Designing a minibinder for a Glycomyces mRNA interferase

The target is an mRNA interferase from Glycomyces.

Target sequence: MNRGDIYLCDLGNPIGHEQGDRRPVVIVSRDEMSRFGIPVVVPVSRTRKEYPTHVELEGVLPVTSYVQCEHLRTVSTERFIRHVGTVDGIHMMKIELVLRRILGLT

Starting binder sequence: SEERIAHFFSGRHRRAARALLRKSRTSSPERAIELAERLLREFAGEDDDEAEWFKAFLVQRRRRLRERAARS

A model of the two together, with the target as the first chain:
Amino acid sequence: MNRGDIYLCDLGNPIGHEQGDRRPVVIVSRDEMSRFGIPVVVPVSRTRKEYPTHVELEGVLPVTSYVQCEHLRTVSTERFIRHVGTVDGIHMMKIELVLRRILGLT
Amino acid sequence: SEERIAHFFSGRHRRAARALLRKSRTSSPERAIELAERLLREFAGEDDDEAEWFKAFLVQRRRRLRERAARS
């Protein structure tokens, strides 16, 4: 259960603008957070919205998909259903750049 | 690959995804398009999250098959 892994995740019922239901999530935290059972993840959507905070994934999931970096959150590993893929280093670099911008990091 | 795509799904969706992927390799695009359309009708009433990803897969696969047929 490593950084860059994609898990199908039960996010529960949405509240407000939260991502809910079962969604793929990308692990973006260091591997030790997963070992502690509290990884930081970013949900993935099939819906194209052309937001500057979205990163397009091609060829990893069943359809072209969008990593919604603005919905960054912590989840329990108990919510993970199954491993469904892994993003490559290029996609991880793009995700990291967007997350740095969102979080005000350089 | 195609096996990783089908693995994303479970149960009926996985079996159907595998069947469509196999038919896409072994049949004309037209016959694979027919299967995709039948599957879209068969699963039209399902509305859970996995079904929505599966329906999106069927739409995208049908589109790619139509593009392949148009080039030949």
């Amino acid at each position: 259960m490593n950084r860059g892994d994609i898990y199908l995740c039960d996010l529960g019922n949405p509240i407000g603008h939260e991502q809910g239901d079962r969604r793929p999530v990308v692990i973006v935290s260091r591997d030790e957070m997963s070992r502690f059972g509290i990884p930081v993840v970013v949900p993935v959507s099939r819906t194209r919205k052309e937001y500057p905070t979205h990163v397009e994934l091609e060829g990893v999931l069943p359809v072209t998909s969008y990593v919604q970096c603005e919905h960054l959150r912590t989840v329990s590993t108990e919510r993970f259903i199954r491993h469904v893929g892994t993003v490559d280093g290029i996609h991880m670099m793009k995700i990291e750049l967007v997350l740095r911008r969102i979080l005000g990091l350089t | 690959s195609e096996e990783r795509i089908a693995h994303f799904f479970s149960g009926r969706h996985r079996r159907a995804a595998r069947a469509l992927l196999r038919k896409s390799r072994t049949s004309s695009p037209e016959r694979a398009i027919e299967l995709a359309e039948r599957l879209l009708r068969e699963f039209a009433g399902e509305d859970d999250d996995e079904a929505e990803w599966f329906k999106a897969f069927l739409v995208q696969r049908r589109r790619r098959l139509r593009e392949r047929a148009a080039r030949s």

All structures and outcomes here are computed predictions rather than measurements, and real binding may differ.

1. Does Phe9His, in a binder loop, enhance binding to the target? Result: No, it greatly reduces predicted binding, and the starting design remains the incumbent. Phe9 rests against target Pro62, whereas the histidine design has no reliable bound position. A more polar ring may suit that proline poorly.

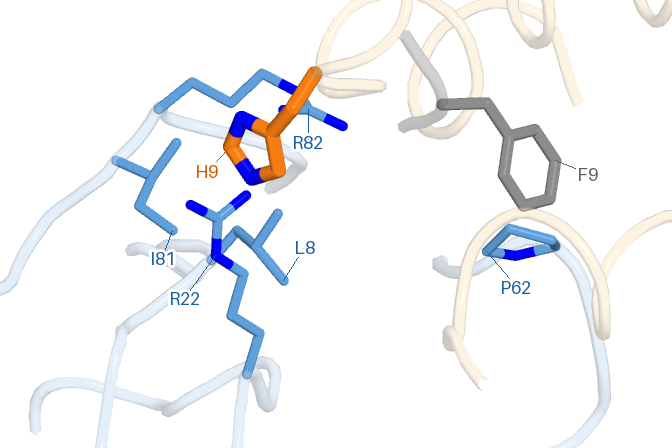
Phe9His overlaid on the earlier pose, with the old side chain gray, the new one orange and target residues, including Pro62 and Arg82, blue. These views use one predicted model apiece and draw its polar contacts as dashes; the discussion ignores those that don't recur across predictions.

2. How does Asp49Thr, in binder helix 4, fare against the incumbent? Result: It is predicted to fare far worse. Asp49 touches the like-charged target Asp21 and also Arg22, hydrogen-bonding to the latter's backbone. Threonine removes the charge but leaves the docking uncertain, perhaps because its branched side chain fits badly.

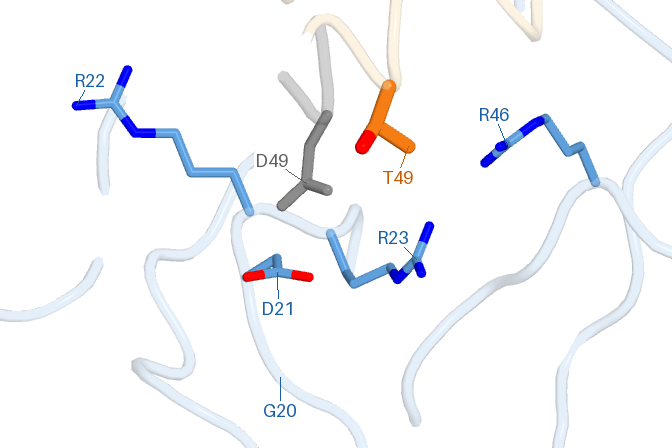
Asp49Thr overlaid on the earlier pose, near target Asp21 and Arg22.

3. What would you expect from Asp49Ser at the same binder position? Result: Expect stronger binding, probably; this design becomes the incumbent. Serine gives up the backbone hydrogen bond and only grazes target Gly20 and Arg22. Relief of repulsion from target Asp21 may explain the gain, although threonine's result suggests that the neutral replacement must also be small.

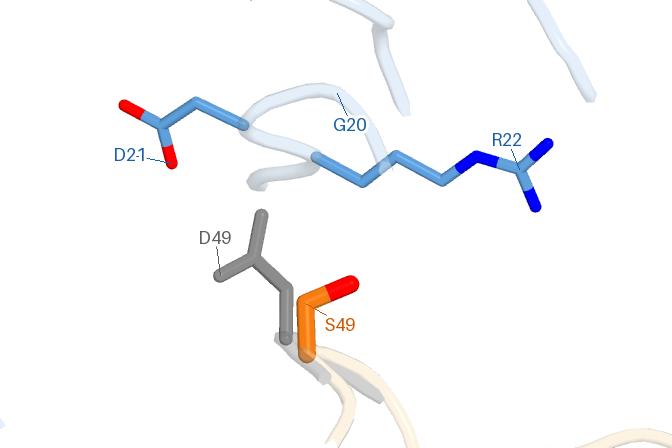
Asp49Ser beside target Gly20, Asp21 and Arg22.

4. Is the design with Trp53Asp, in helix 4, a stronger binder than the incumbent? Result: No, it is predicted to be far weaker. Trp53 spreads across target Pro24, Ser45, Arg46 and Val63. A short, charged aspartate presumably cannot cover this surface, and no convincing complex emerges.

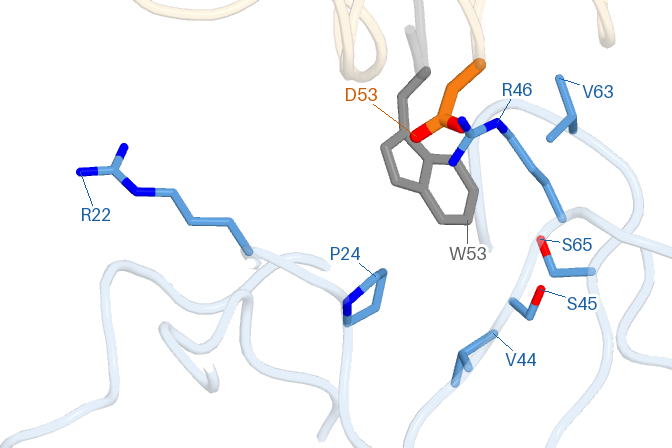
Trp53Asp overlaid on the earlier pose, near target Pro24, Ser45, Arg46 and Val63.

5. Does Gln60Arg, in binder helix 4, enhance binding? Result: No, modelled binding falls sharply. Gln60 lies against target Val63 and hydrogen-bonds to Thr64, including its backbone. Arginine is longer and its side chain cannot accept hydrogen bonds, which may explain why the binder's placement becomes uncertain.

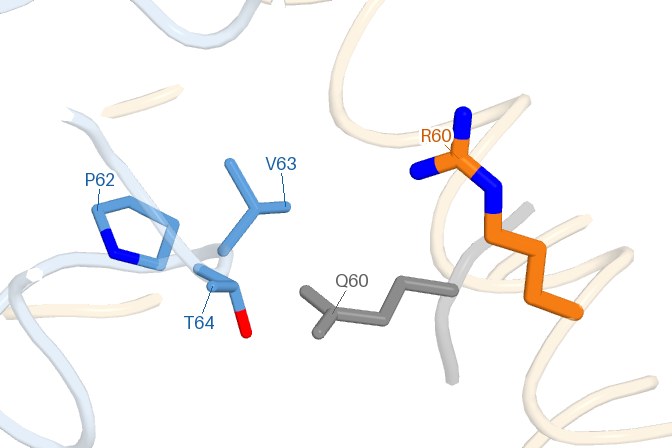
Gln60Arg overlaid on the earlier pose, near target Val63 and Thr64.

6. How does Ala56Arg, also in binder helix 4, compare with the incumbent? Result: It fares much worse in the prediction. Ala56 just brushes target Arg46 and Val63. The arginine design cannot be placed reliably, possibly because it adds bulk and positive charge beside the target's own arginine.

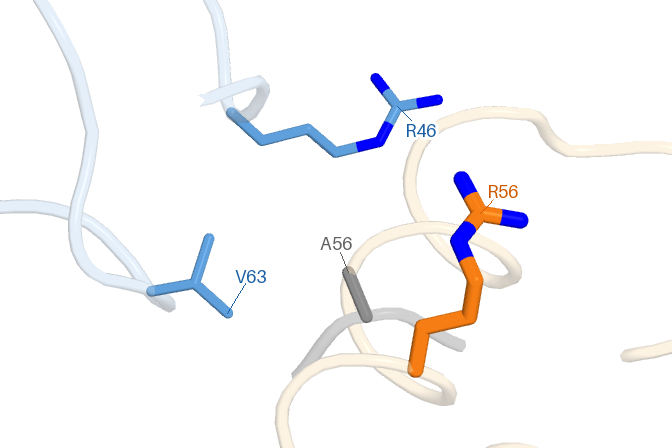
Ala56Arg overlaid on the earlier pose, near target Arg46 and Val63.

7. What would you expect if Phe8Gln were applied to binder helix 1? Result: Expect weaker binding, likely, so Phe8 stays. Glutamine retains contact with target Leu61, Pro62 and Val84 and the backbone hydrogen bond to Arg82. It adds a hydrogen bond to the target's Val60 backbone but loses contact with Pro24. Elsewhere, binder Glu50 reaches target Leu8, binder Trp53 reaches target Leu61 and Ser65, and binder Arg14 no longer sits near the like-charged target Arg82. These changes apparently do not make up for losing an aromatic ring from a nonpolar patch.

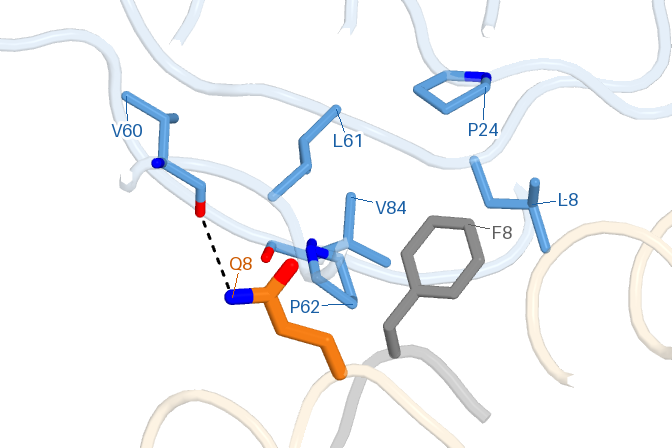
Phe8Gln among target Pro24, Val60, Leu61, Pro62 and Val84.

8. Is the design with the loop mutation Phe9Tyr a stronger binder than the incumbent? Result: No, it is computed to be far weaker. Tyrosine only adds a hydroxyl to the ring that meets target Pro62, yet the bound arrangement becomes doubtful. The site may not tolerate extra length or polarity, though the contacts do not settle this.

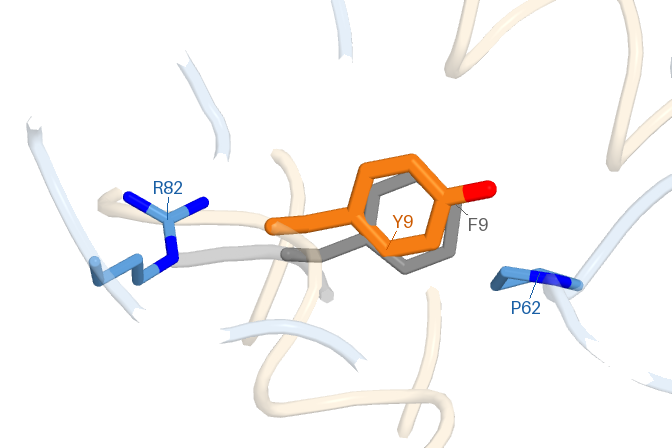
Phe9Tyr with target Pro62 and Arg82.

9. Does Ser49Gln, in binder helix 4, enhance binding? Result: No, it greatly reduces predicted binding. Serine's light contact with target Gly20 and Arg22 gives way to an unresolved interface. Together with threonine, this suggests that the position disfavors long or β-branched side chains, even neutral ones.

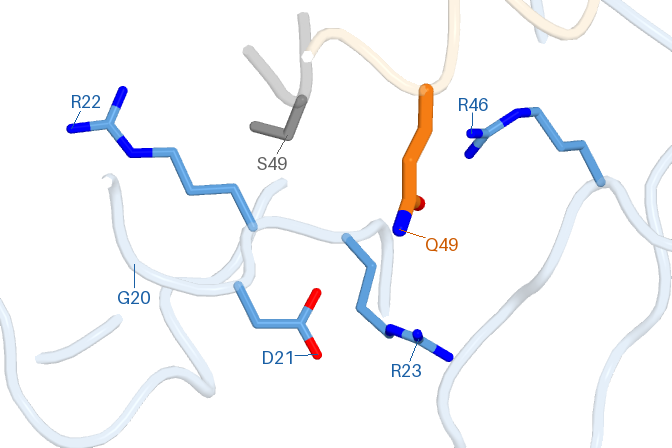
Ser49Gln overlaid on the earlier pose, near target Gly20, Asp21 and Arg22.

10. How does Glu50Ile, in binder helix 4, fare against the incumbent? Result: It is modelled as faring far worse. Glu50 forms a salt bridge with target Arg82. Nonpolar isoleucine cannot make that pairing, a likely reason why no dependable docking is found.

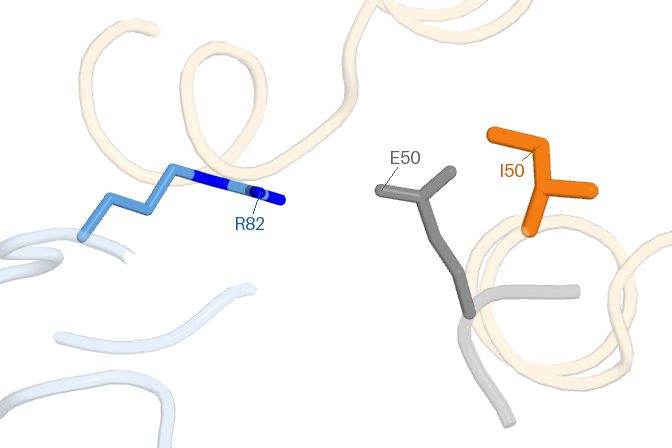
Glu50Ile overlaid on the earlier pose, near target Arg82.

11. What would you expect from the loop mutation Phe9His now that the binder carries Ser49? Result: Expect much weaker binding, likely. Replacing the phenyl ring on target Pro62 again leaves the complex uncertain, so Ser49 does not rescue this mutation.

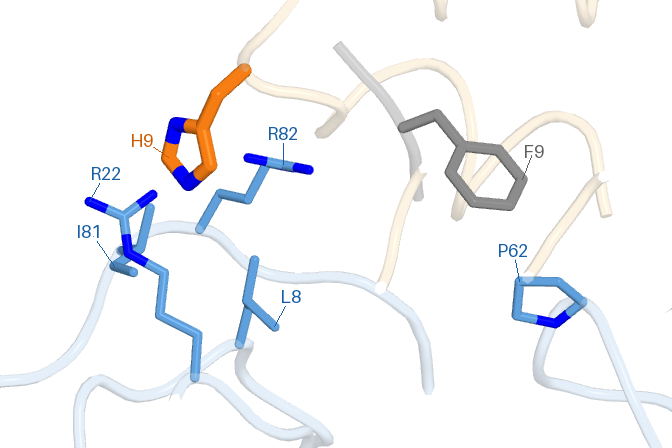
Phe9His overlaid on the earlier pose, near target Leu8, Pro62 and Arg82.

12. Is the Phe9Ser design a stronger binder than the incumbent? Result: No, it is predicted to be far weaker, with no trustworthy placement. Small, polar serine probably offers target Pro62 too little of the nonpolar surface that phenylalanine supplies.

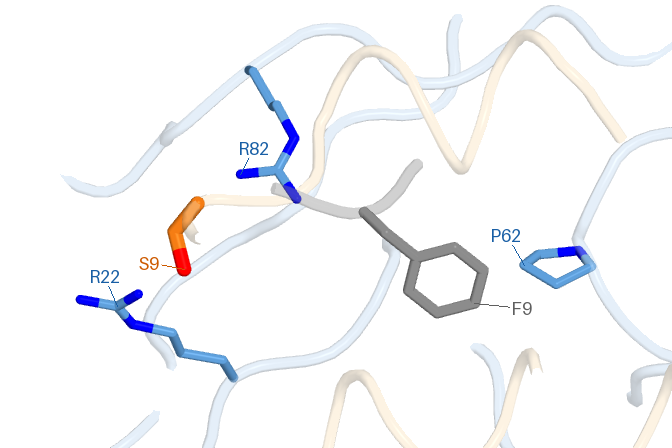
Phe9Ser overlaid on the earlier pose, near target Arg22, Pro62 and Arg82.

13. Does Phe9Lys, in the same binder loop, enhance binding? Result: No, computed binding drops steeply, and the new contacts cannot be assigned. A flexible, charged chain seems a poor substitute for a flat ring against target Pro62. Every replacement tried here is more polar than phenylalanine, which may be their shared problem.

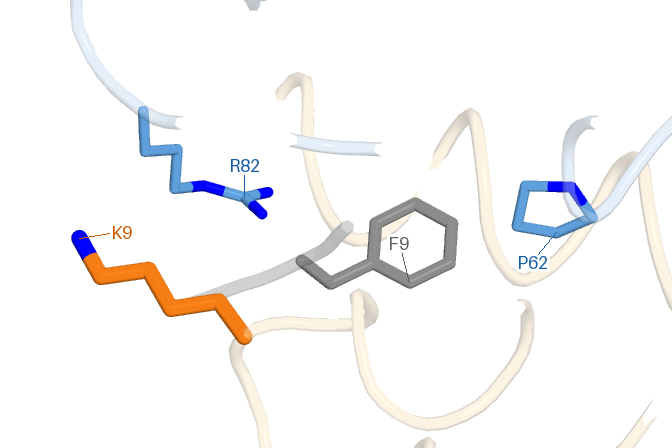
Phe9Lys with target Pro62 and Arg82.

14. How does Trp53Arg, in binder helix 4, compare with the incumbent? Result: It is predicted to fare far worse, without a well-defined complex. Arginine is large, but it probably cannot match tryptophan's packing against target Pro24 and Val63, and target Arg46 may repel it.

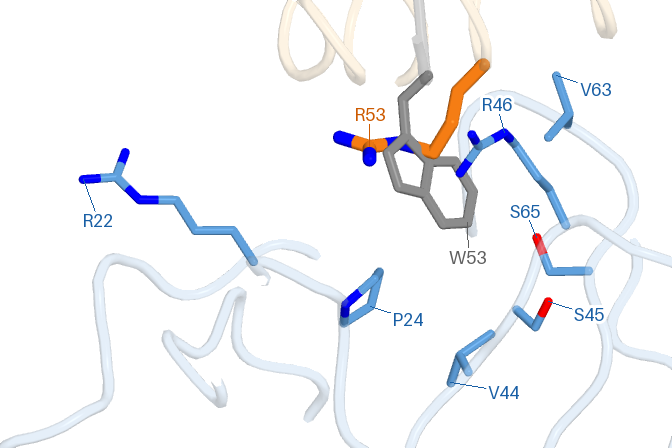
Trp53Arg overlaid on the earlier pose, near target Pro24, Arg46 and Val63.

15. What would you expect if Glu50Trp were applied to binder helix 4? Result: Expect far weaker binding, probably. The acid that pairs with target Arg82 is gone, and the binder's position becomes unclear. As with isoleucine, hydrophobic bulk appears unable to replace the salt bridge.

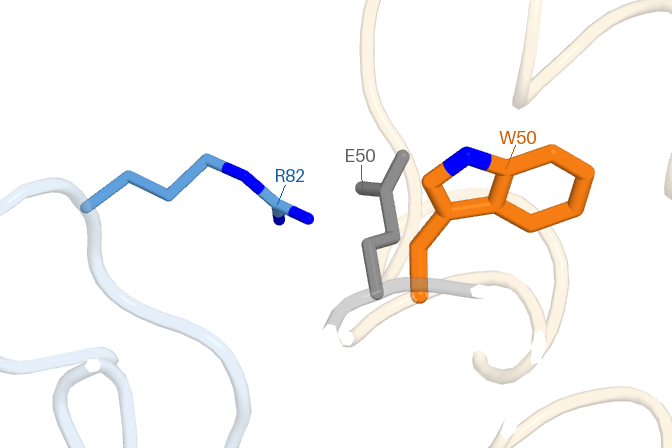
Glu50Trp with target Arg82.

16. Is the Trp53Phe design a stronger binder than the incumbent? Result: No, it is modelled as much weaker, and its docking is unreliable. Aromatic character alone seems insufficient, perhaps because a single ring cannot span target Pro24, Ser45, Arg46 and Val63.

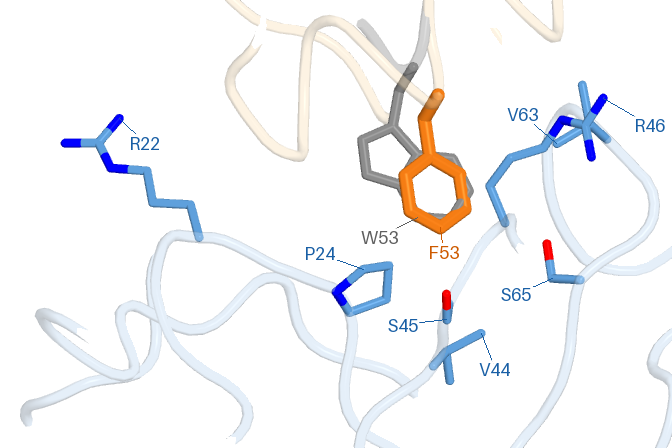
Trp53Phe with target Pro24, Ser45, Arg46 and Val63.

17. Does Trp53Val, at the same binder position, enhance binding? Result: No, predicted binding is greatly reduced, with no credible bound arrangement. Valine is hydrophobic but presumably too short to cover tryptophan's patch on the target, which again points to the importance of the broad indole ring.

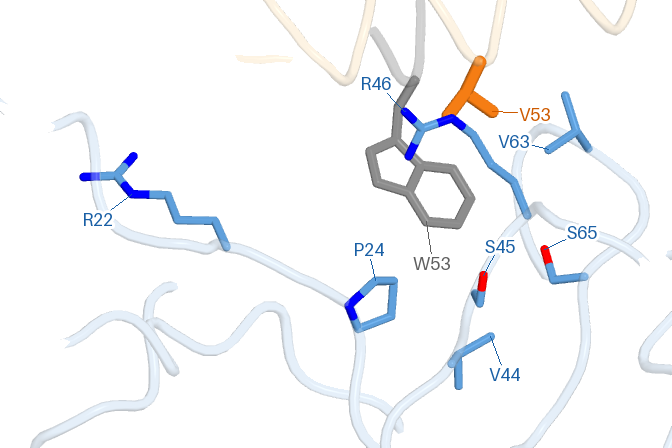
Trp53Val overlaid on the earlier pose, near target Pro24, Arg46 and Val63.

18. How does Ile5Tyr, in binder helix 1, fare against the incumbent? Result: It is predicted to fare far better and becomes the incumbent. Ile5 touches only target Pro62, while tyrosine also lies against Leu61 and hydrogen-bonds to the Gly59 backbone. Elsewhere, binder Ser49 gains a hydrogen bond to the target's Arg22 backbone, binder Ala56 settles against target Val63, and binder Arg64 hydrogen-bonds to target Thr64. The longer, hydroxyl-tipped ring may anchor the binder on this target loop and help seat helix 4.

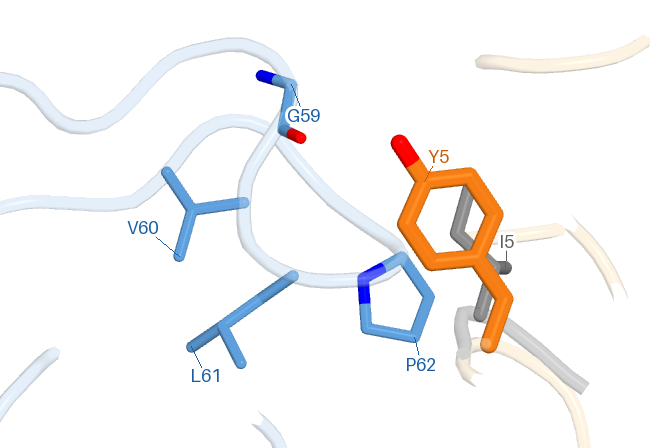
Ile5Tyr beside target Gly59, Leu61 and Pro62.

The best design overall carries Ile5Tyr and Asp49Ser. It is predicted to bind far better than the starting design, with a confidently modelled interface.

Final binder sequence: SEERYAHFFSGRHRRAARALLRKSRTSSPERAIELAERLLREFAGEDDSEAEWFKAFLVQRRRRLRERAARS

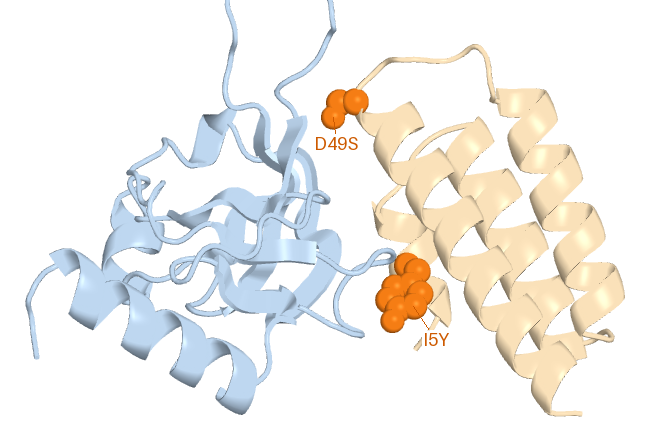
The final complex, with the target pale blue, the binder pale orange and the Ile5Tyr and Asp49Ser side chains as orange spheres.

The predictions favor aromatic side chains around the target loop from Gly59 to Val63: tyrosine at binder position 5, phenylalanine at 8 and 9, and tryptophan at 53. They also favor polar partners, with binder Glu50 pairing with target Arg82 and binder Gln60 hydrogen-bonding to target Thr64. Small residues do best among those tried at binder positions 49 (serine) and 56 (alanine). Binder Phe57 touches target Pro62, and binder Arg64 forms a salt bridge with target Glu58, but no mutation tests either.

The changes to avoid, according to these predictions, are more polar replacements for binder Phe8 or Phe9, substitutes for Trp53 (even phenylalanine), threonine or glutamine at 49, hydrophobic residues at 50, and arginine at 56 or 60.